# Designing a minibinder against a DUF433 protein

The target is a DUF433 domain-containing protein from Poribacteria bacterium.

Target sequence: MDVQDYFEFIDETSIRIKGHRIYVDEVLEEHLQGKEPEEILRCFPRLPLEKIYATRLYYEANKTEVEAYLARVREEKRKSEKEWQRNLP

Starting binder: GDDEKVRRVAKALKKIIEEMKAEGEDVGGMKAELKEENGRAVLVVKYESEKEPEPKVEKASSVEELFELLAKLFKANRELAKFQPELLKAIN

A model of the two together, with the target as the first chain:
Amino acid sequence: MDVQDYFEFIDETSIRIKGHRIYVDEVLEEHLQGKEPEEILRCFPRLPLEKIYATRLYYEANKTEVEAYLARVREEKRKSEKEWQRNLP
Amino acid sequence: GDDEKVRRVAKALKKIIEEMKAEGEDVGGMKAELKEENGRAVLVVKYESEKEPEPKVEKASSVEELFELLAKLFKANRELAKFQPELLKAIN
Repeated sequence: MDVQDYFEFIDETSIRIKGHRIYVDEVLEEHLQGKEPEEILRCFPRLPLEKIYATRLYYEANKTEVEAYLARVREEKRKSEKEWQRNLP
Repeated sequence: GDDEKVRRVAKALKKIIEEMKAEGEDVGGMKAELKEENGRAVLVVKYESEKEPEPKVEKASSVEELFELLAKLFKANRELAKFQPELLKAIN
């Protein structure tokens, strides 16, 4: 089993954990803040600990690609927030 | 007025939810209902959050409340957030 089998690669800004509506960037942002897996589990109580570790392994084994993904997600979030603010009443 | 916009958003949201379900997307049990309260349209959306154990229920009966409700739905469901342009069009 390849660690990549834990994920759905939807598009450039959406890598999702299979079986959940939780994205790799959401777990990794908590990890990068220094949270241990048990702390991350409290943020995503329906996410099995196995998938949290799989996400960390995926990141460590593919740092360059995952950091590029995280950068794309952060930029997409900035663009979407800007557009939302433009449309507020 | 606001009543018409609430009805348009409810219709658009229901259609989007059904399209997402038809394509196999997990919508967290999301259901959108249009209700009448004191002669006014009220959009009621119930869904399950990945980050909280209790189901969420959100209501909107004004344009301001529609924006607040949609922001919460988009935060809870990234795939639904991709329909932001369509839902904003329904408000306008």

Every structure and effect here is a model's prediction, plausible but untested by experiment.

## The helical face around target W84

We begin with the swap Q84->K in the binder's third helix, where the glutamine rests against the target's W84. Predicted affinity rises, and this design becomes our template. The lysine still lies against the tryptophan and adds a hydrogen bond to target S80. Elsewhere, binder E50 bonds to the backbone of target R21, and binder V63 meets target P89. Lysine probably fits because its carbon stem can cover a ring while its tip reaches a polar partner.

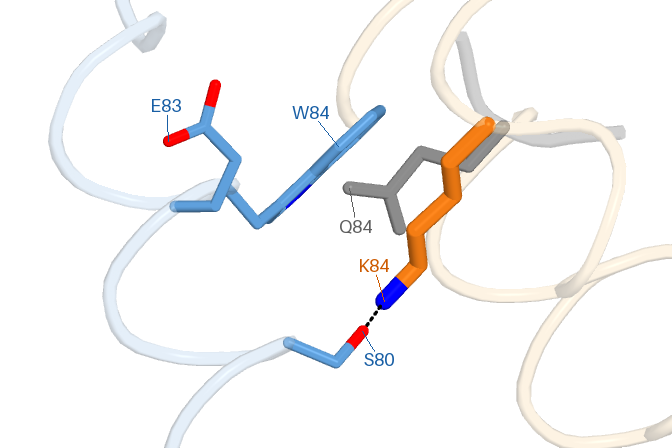
The binder's Q84->K beside target S80, E83 and W84, with the old side chain gray, the new one orange and target residues blue. The close-ups each come from a single predicted structure, whose polar contacts are dashed; a bond that most other predictions lack is treated as absent in the text.

Step two, K84->M, replaces that same lysine, which touches target S80 and W84. The result is a far poorer predicted binder. Methionine keeps the tryptophan contact but loses the bond to S80, and binder V63 leaves target P89. Covering the ring with a greasy chain is apparently not enough. We keep the lysine.

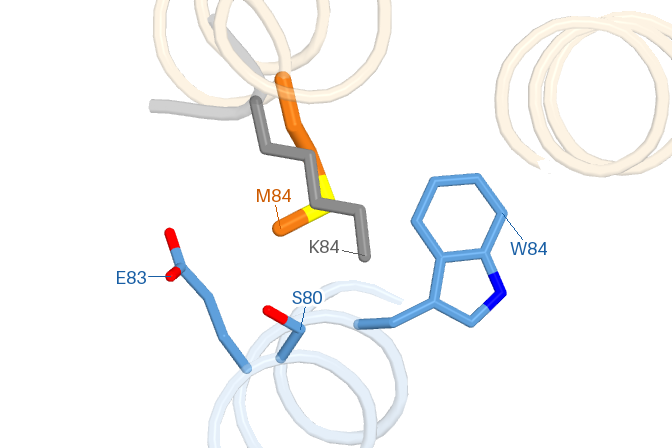
K84->M with target S80, E83 and W84.

## The loop at target R46 and the binder's second helix

Step three pairs E52->F with P53->M in a binder loop. The glutamate makes a backbone hydrogen bond to target R46, which the proline only grazes. The pair is computed to be unfavorable, so the template stands. Both new residues bond to R46 through the backbone, and the methionine reaches target P45. However, binder S49 loses its bond to R46, and binder E50 its salt bridge to target R21. The loop may be gaining at one end by giving way at the other.

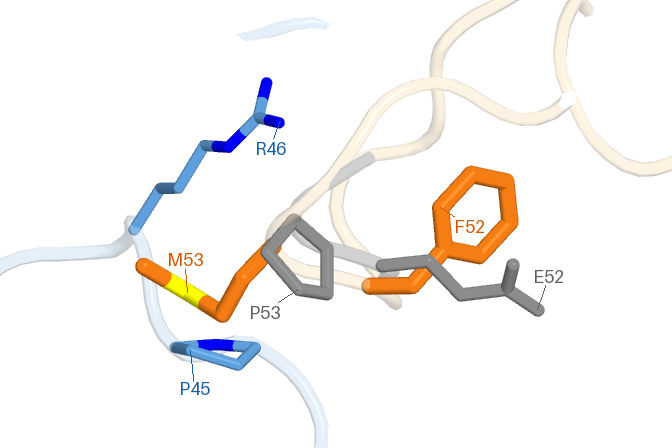
P53->M and E52->F near target P45 and R46.

Next come E48->W and F67->M. Binder E48 has a backbone hydrogen bond to target R21, while F67, in the second helix, spreads across target W84, N87, L88 and P89. This design is inferior by the score and is dropped. The new tryptophan retains the backbone bond and leans on target R46. The methionine reaches only target W84 and L88, and binder A71 loses touch with W84. Thinner packing could be the cost, but we cannot separate the swaps.

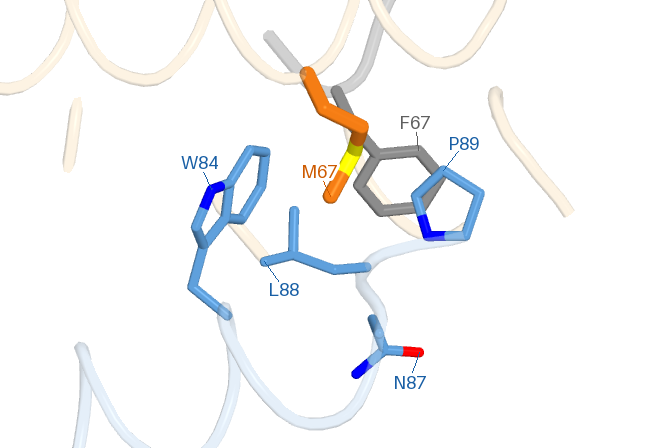
F67->M among target W84, N87, L88 and P89.

In step five we try S49->W and A71->F. The serine has a backbone hydrogen bond to target R46, and the alanine sits against target W84. Predicted affinity falls, and neither swap stays. The tryptophan gives up the R46 bond and merely brushes target R21, while the phenylalanine finds only the partner alanine already had. The added bulk seems to buy little.

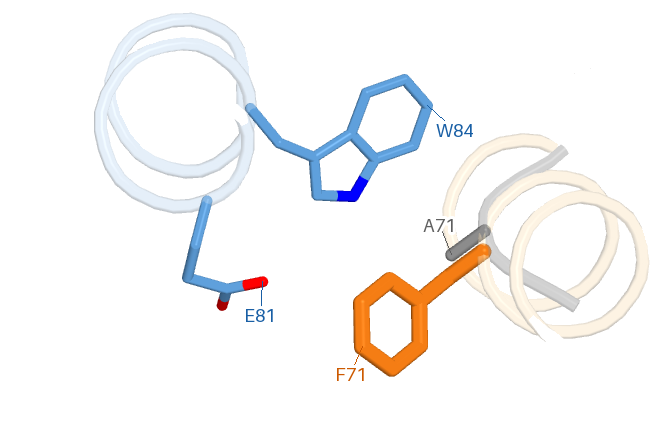
A71->F beside target E81 and W84.

Now consider E52->Q with E64->F. Binder E52 holds target R46 by a backbone bond, and E64 lies against target P89. We get a poorer predicted binder and leave the template alone. Glutamine preserves the backbone bond, but phenylalanine hardly reaches P89. Binder D26 and E50 also lose their salt bridges to target R21, which may matter more than either local change.

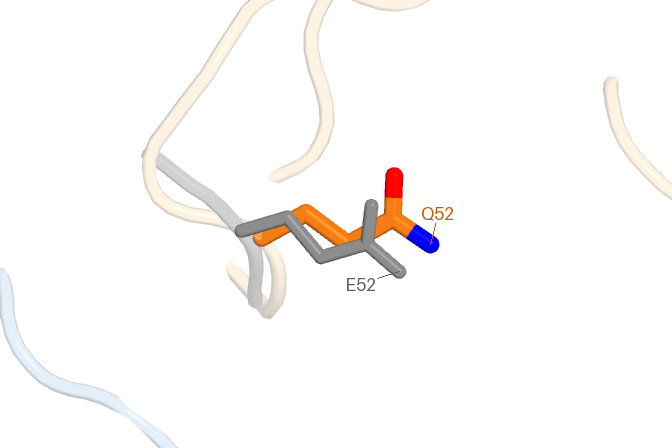
E52->Q, with no target residue near enough to be drawn.

## Around target R21 and W84

Step seven introduces G28->Y and K84->Y. The glycine, in a binder loop, just skims target R21, and the lysine contacts target S80 and W84. This one is expected to be a far weaker binder, and we discard it. The model cannot place the complex with confidence, so there are no new contacts to trust. A ring might crowd either site, but that is conjecture.

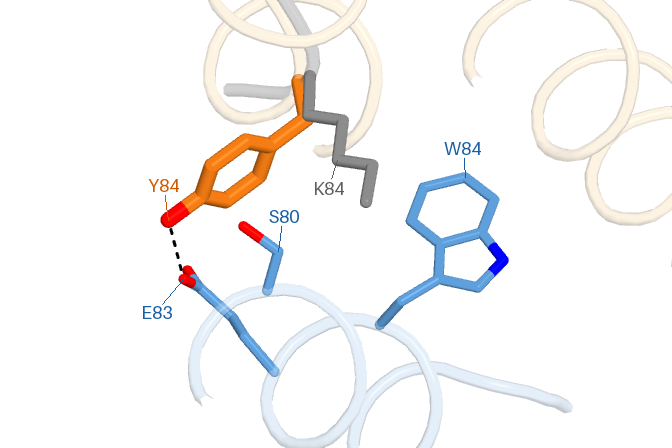
K84->Y with target S80, E83 and W84.

The eighth step combines E50->F and K84->R. Binder E50 lies against target R21 and I22, forming a salt bridge with R21 and a hydrogen bond to its backbone. K84 again starts on target S80 and W84. Predicted affinity falls sharply, so we stay with the template. Arginine reproduces the lysine's contacts. Phenylalanine rests on target H20, R21 and I22 but makes neither polar link, and binder S49 lets go of target R46. Suspicion falls on position 50, though the arginine is not cleared.

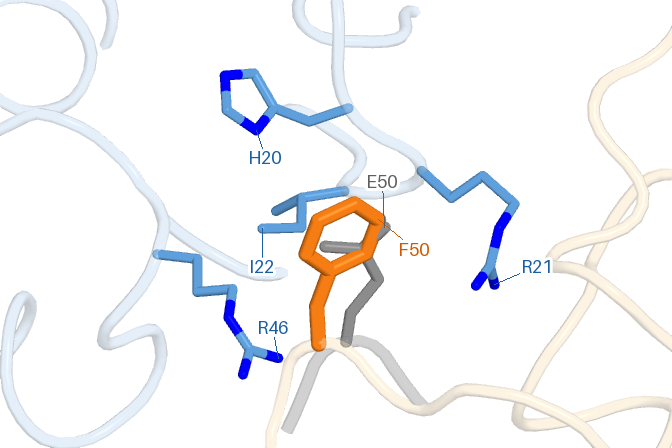
E50->F among target H20, R21, I22 and R46.

What about K84->N together with L88->N? The binder's lysine touches target S80 and W84, and its leucine touches target W84 and N87. Predicted affinity is about unchanged, and the template remains. Neither asparagine keeps a steady contact, and the binder adopts a different pose. We are comparing different arrangements, so the tie says little about whether the original pose can spare these side chains.

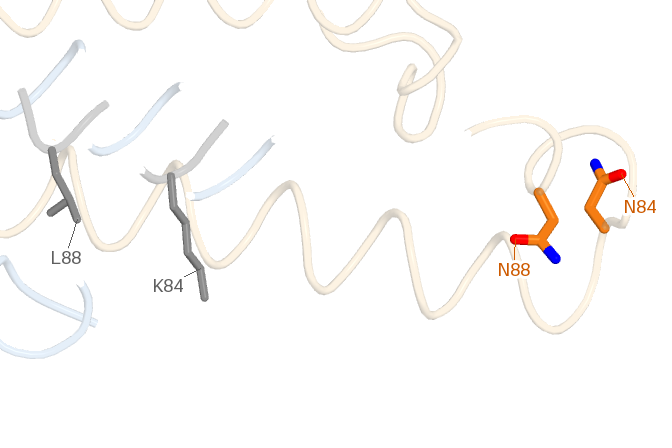
L88->N and K84->N, with the old binder laid onto the new pose and no target residue close enough to draw.

Step ten makes F67->T and A76->E, both in the binder's second helix. The phenylalanine covers target W84, N87, L88 and P89, whereas the alanine scarcely meets target R21. The combination is computed to be favorable and becomes the template. The glutamate forms a salt bridge and a backbone hydrogen bond with R21. Threonine touches only target L88, and binder A71 leaves W84, but binder I91 now meets target P89 and binder N92 bonds to the backbone of target N87. The new charge pair plausibly helps, and the binder's tail may make up for the missing ring.

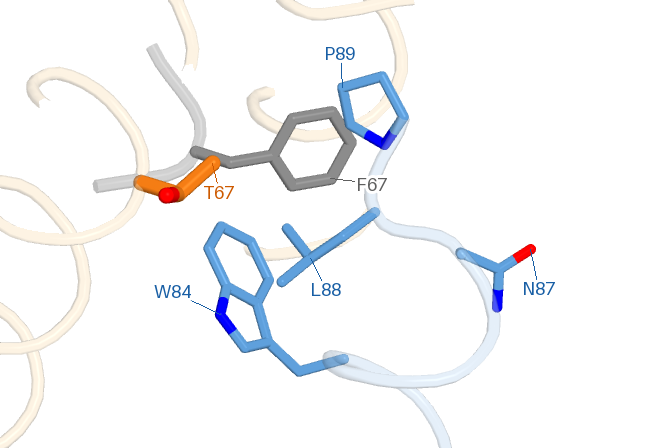
F67->T beside target W84, N87, L88 and P89.

From there we try F74->Y and E76->R. Binder F74 rests on target W84, and E76 has its new links to target R21. The design is far inferior by the score and is set aside. Tyrosine stays on W84, but the arginine only grazes target R21, Y23 and E26. Neighboring contacts reshuffle: for example, target R16 trades binder E25 for E79, and binder E48 loses its backbone bond to R21. Placing a positive charge beside R21 is the likelier culprit, although the tyrosine may contribute.

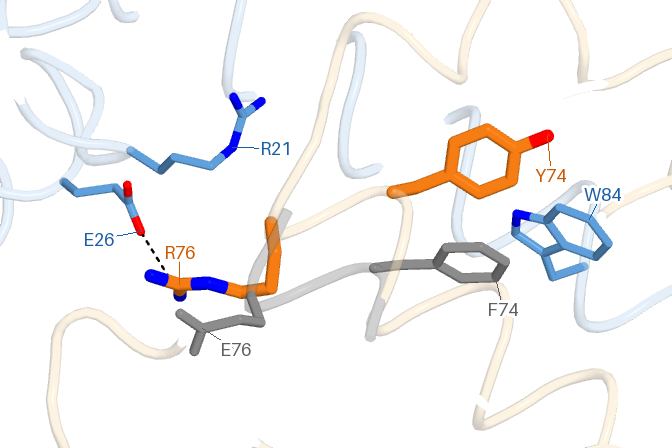
E76->R and F74->Y with target R21, E26 and W84.

## The loop at target F44 and the strand at R16

Step twelve brings K51->R and P53->L. The binder's lysine forms a salt bridge with target E26 and lies on target F44, while the proline has a backbone hydrogen bond to target R46. This is a better predicted binder, and we adopt it as the template. Arginine keeps the lysine's partners. Leucine keeps the backbone bond and also nestles against target P45 and R46. That added packing is a reasonable explanation, and unlike in step three, the neighboring loop contacts survive. Still, neither swap is tested alone.

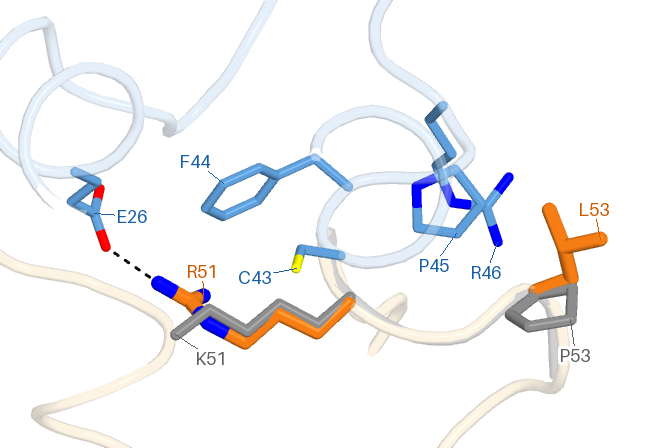
K51->R and P53->L beside target E26, C43, F44, P45 and R46.

We turn to E48->Q and E79->D. Binder E48 makes its backbone bond to target R21, and E79, in the third helix, hydrogen-bonds to target Y23. Predicted affinity falls, so both glutamates stay. Glutamine holds the backbone bond, while the shorter aspartate exchanges Y23 for a salt bridge with target R16. Binder L53 loses its packing on target R46, and binder K82 its bridge to target D11. These losses may together outweigh the new charge pair.

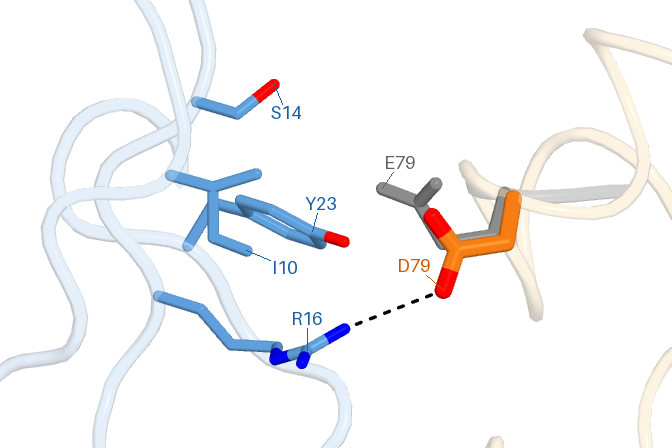
E79->D near target I10, S14, R16 and Y23.

Step fourteen is E50->K with L70->I. Binder E50 lies along target H20, R21 and I22, with its salt bridge and hydrogen bond to R21, and L70 touches target W84. By the score it is roughly a tie, and we retain the template. Isoleucine stays on W84. Lysine keeps the bond to R21's backbone and the I22 contact, and pairs with target E26, while binder R51 shifts to target E30. Binder D26 and K82 lose their salt bridges as E79 gains one with target R16. The charge reversal may be tolerated because the network finds new partners.

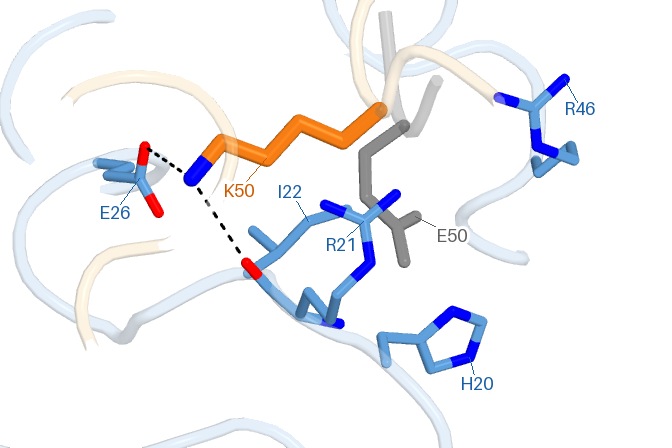
E50->K among target H20, R21, I22, E26 and R46.

Then we try E50->H and E79->R, replacing the binder glutamate on target H20, R21 and I22 and the one bonded to target Y23. The pair is computed to be strongly unfavorable and is not kept. Histidine lies against target I22 and F44, with no polar link to R21. The arginine lands near the like charge of target R16, and binder K82 loses target D11. Both the missing links and the repulsion could hurt.

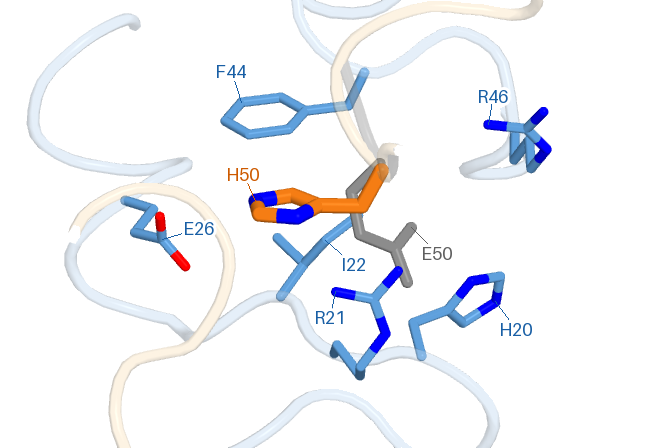
E50->H with target H20, R21, I22, E26, F44 and R46.

In step sixteen the swaps are E25->W and E79->V. Binder E25 forms a salt bridge with target R16, and E79 bonds to target Y23. Predicted affinity hardly moves, and the template carries on. Tryptophan settles against target I10 and R16, while valine only skims Y23. New packing may offset the lost polar contacts, or those contacts may be worth little.

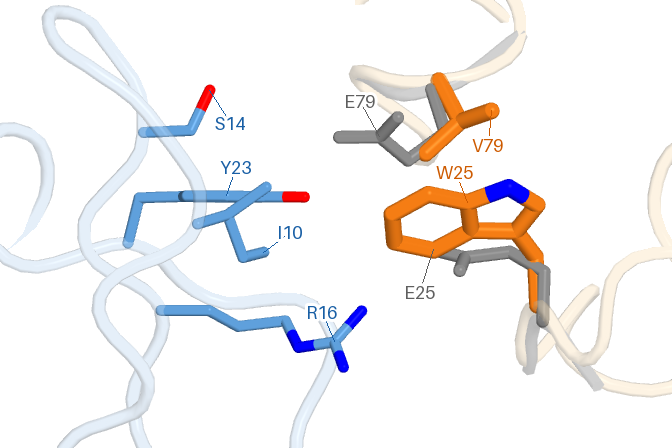
E25->W and E79->V near target I10, S14, R16 and Y23.

Step seventeen pairs R51->K with E52->L. The binder's arginine engages target E26 and F44, and its glutamate lightly touches target P45 and R46. We expect a weaker binder, so the template is kept. Lysine has the same partners as arginine, and leucine makes a backbone bond to R46. The contacts do not explain the decline.

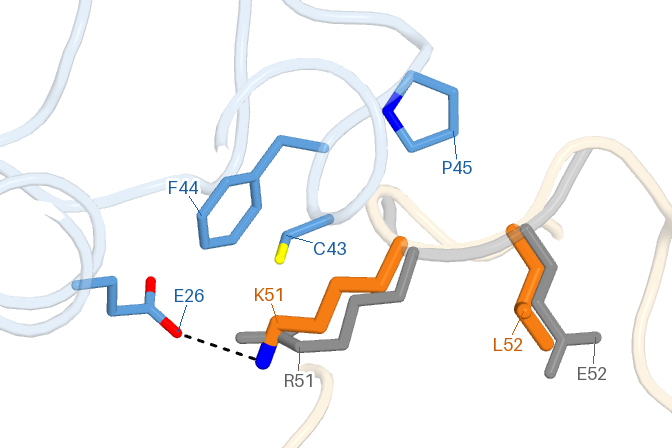
R51->K and E52->L beside target E26, C43, F44 and P45.

## The whole interface

The best design is the template from step twelve, carrying Q84->K, F67->T, A76->E, K51->R and P53->L. It is a far better predicted binder than the start, and its interface is modelled with confidence.

Final binder: GDDEKVRRVAKALKKIIEEMKAEGEDVGGMKAELKEENGRAVLVVKYESERELEPKVEKASSVEELTELLAKLFKENRELAKFKPELLKAIN

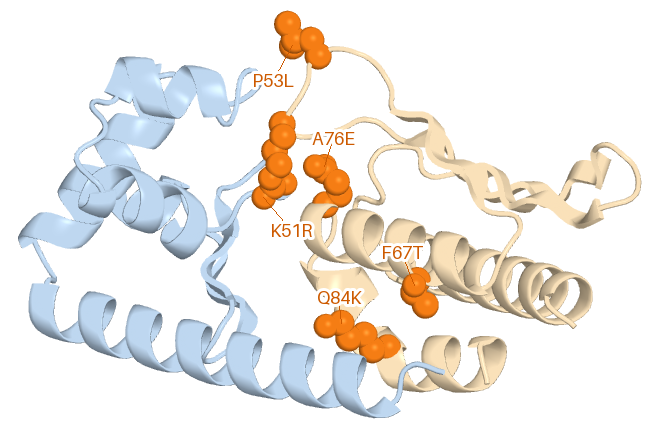
The final complex, with the target pale blue, the binder pale orange and side chains that differ from the start shown as orange spheres.

So what does this target want? Around its R21, the predictions favor acidic side chains, supplied by binder D26, E50 and E76. Lysine can be tolerated at 50, where it keeps the hydrogen bond to R21's backbone. Along target E26 and F44 through R46, they favor a binder loop with its backbone bonds intact, a long positive side chain at 51 and leucine at 53.

At target W84 and the residues following it, the favored surface is largely hydrophobic, built from binder V63, L70, F74, L88 and I91, with room for a small threonine at 67. Binder position 84 favors lysine, which covers the ring and reaches target S80. Binder R78 and K82 supply positive partners for target D25 and D11, while the acids at binder 25 and 79 appear more negotiable.

The predictions argue against methionine at binder 84. More tentatively, since these swaps come in pairs, they disfavor rings at binder 50, replacing binder E52, adding bulk that finds no new partner, and arginine at binder 76 or 79, where it faces the target's own arginines.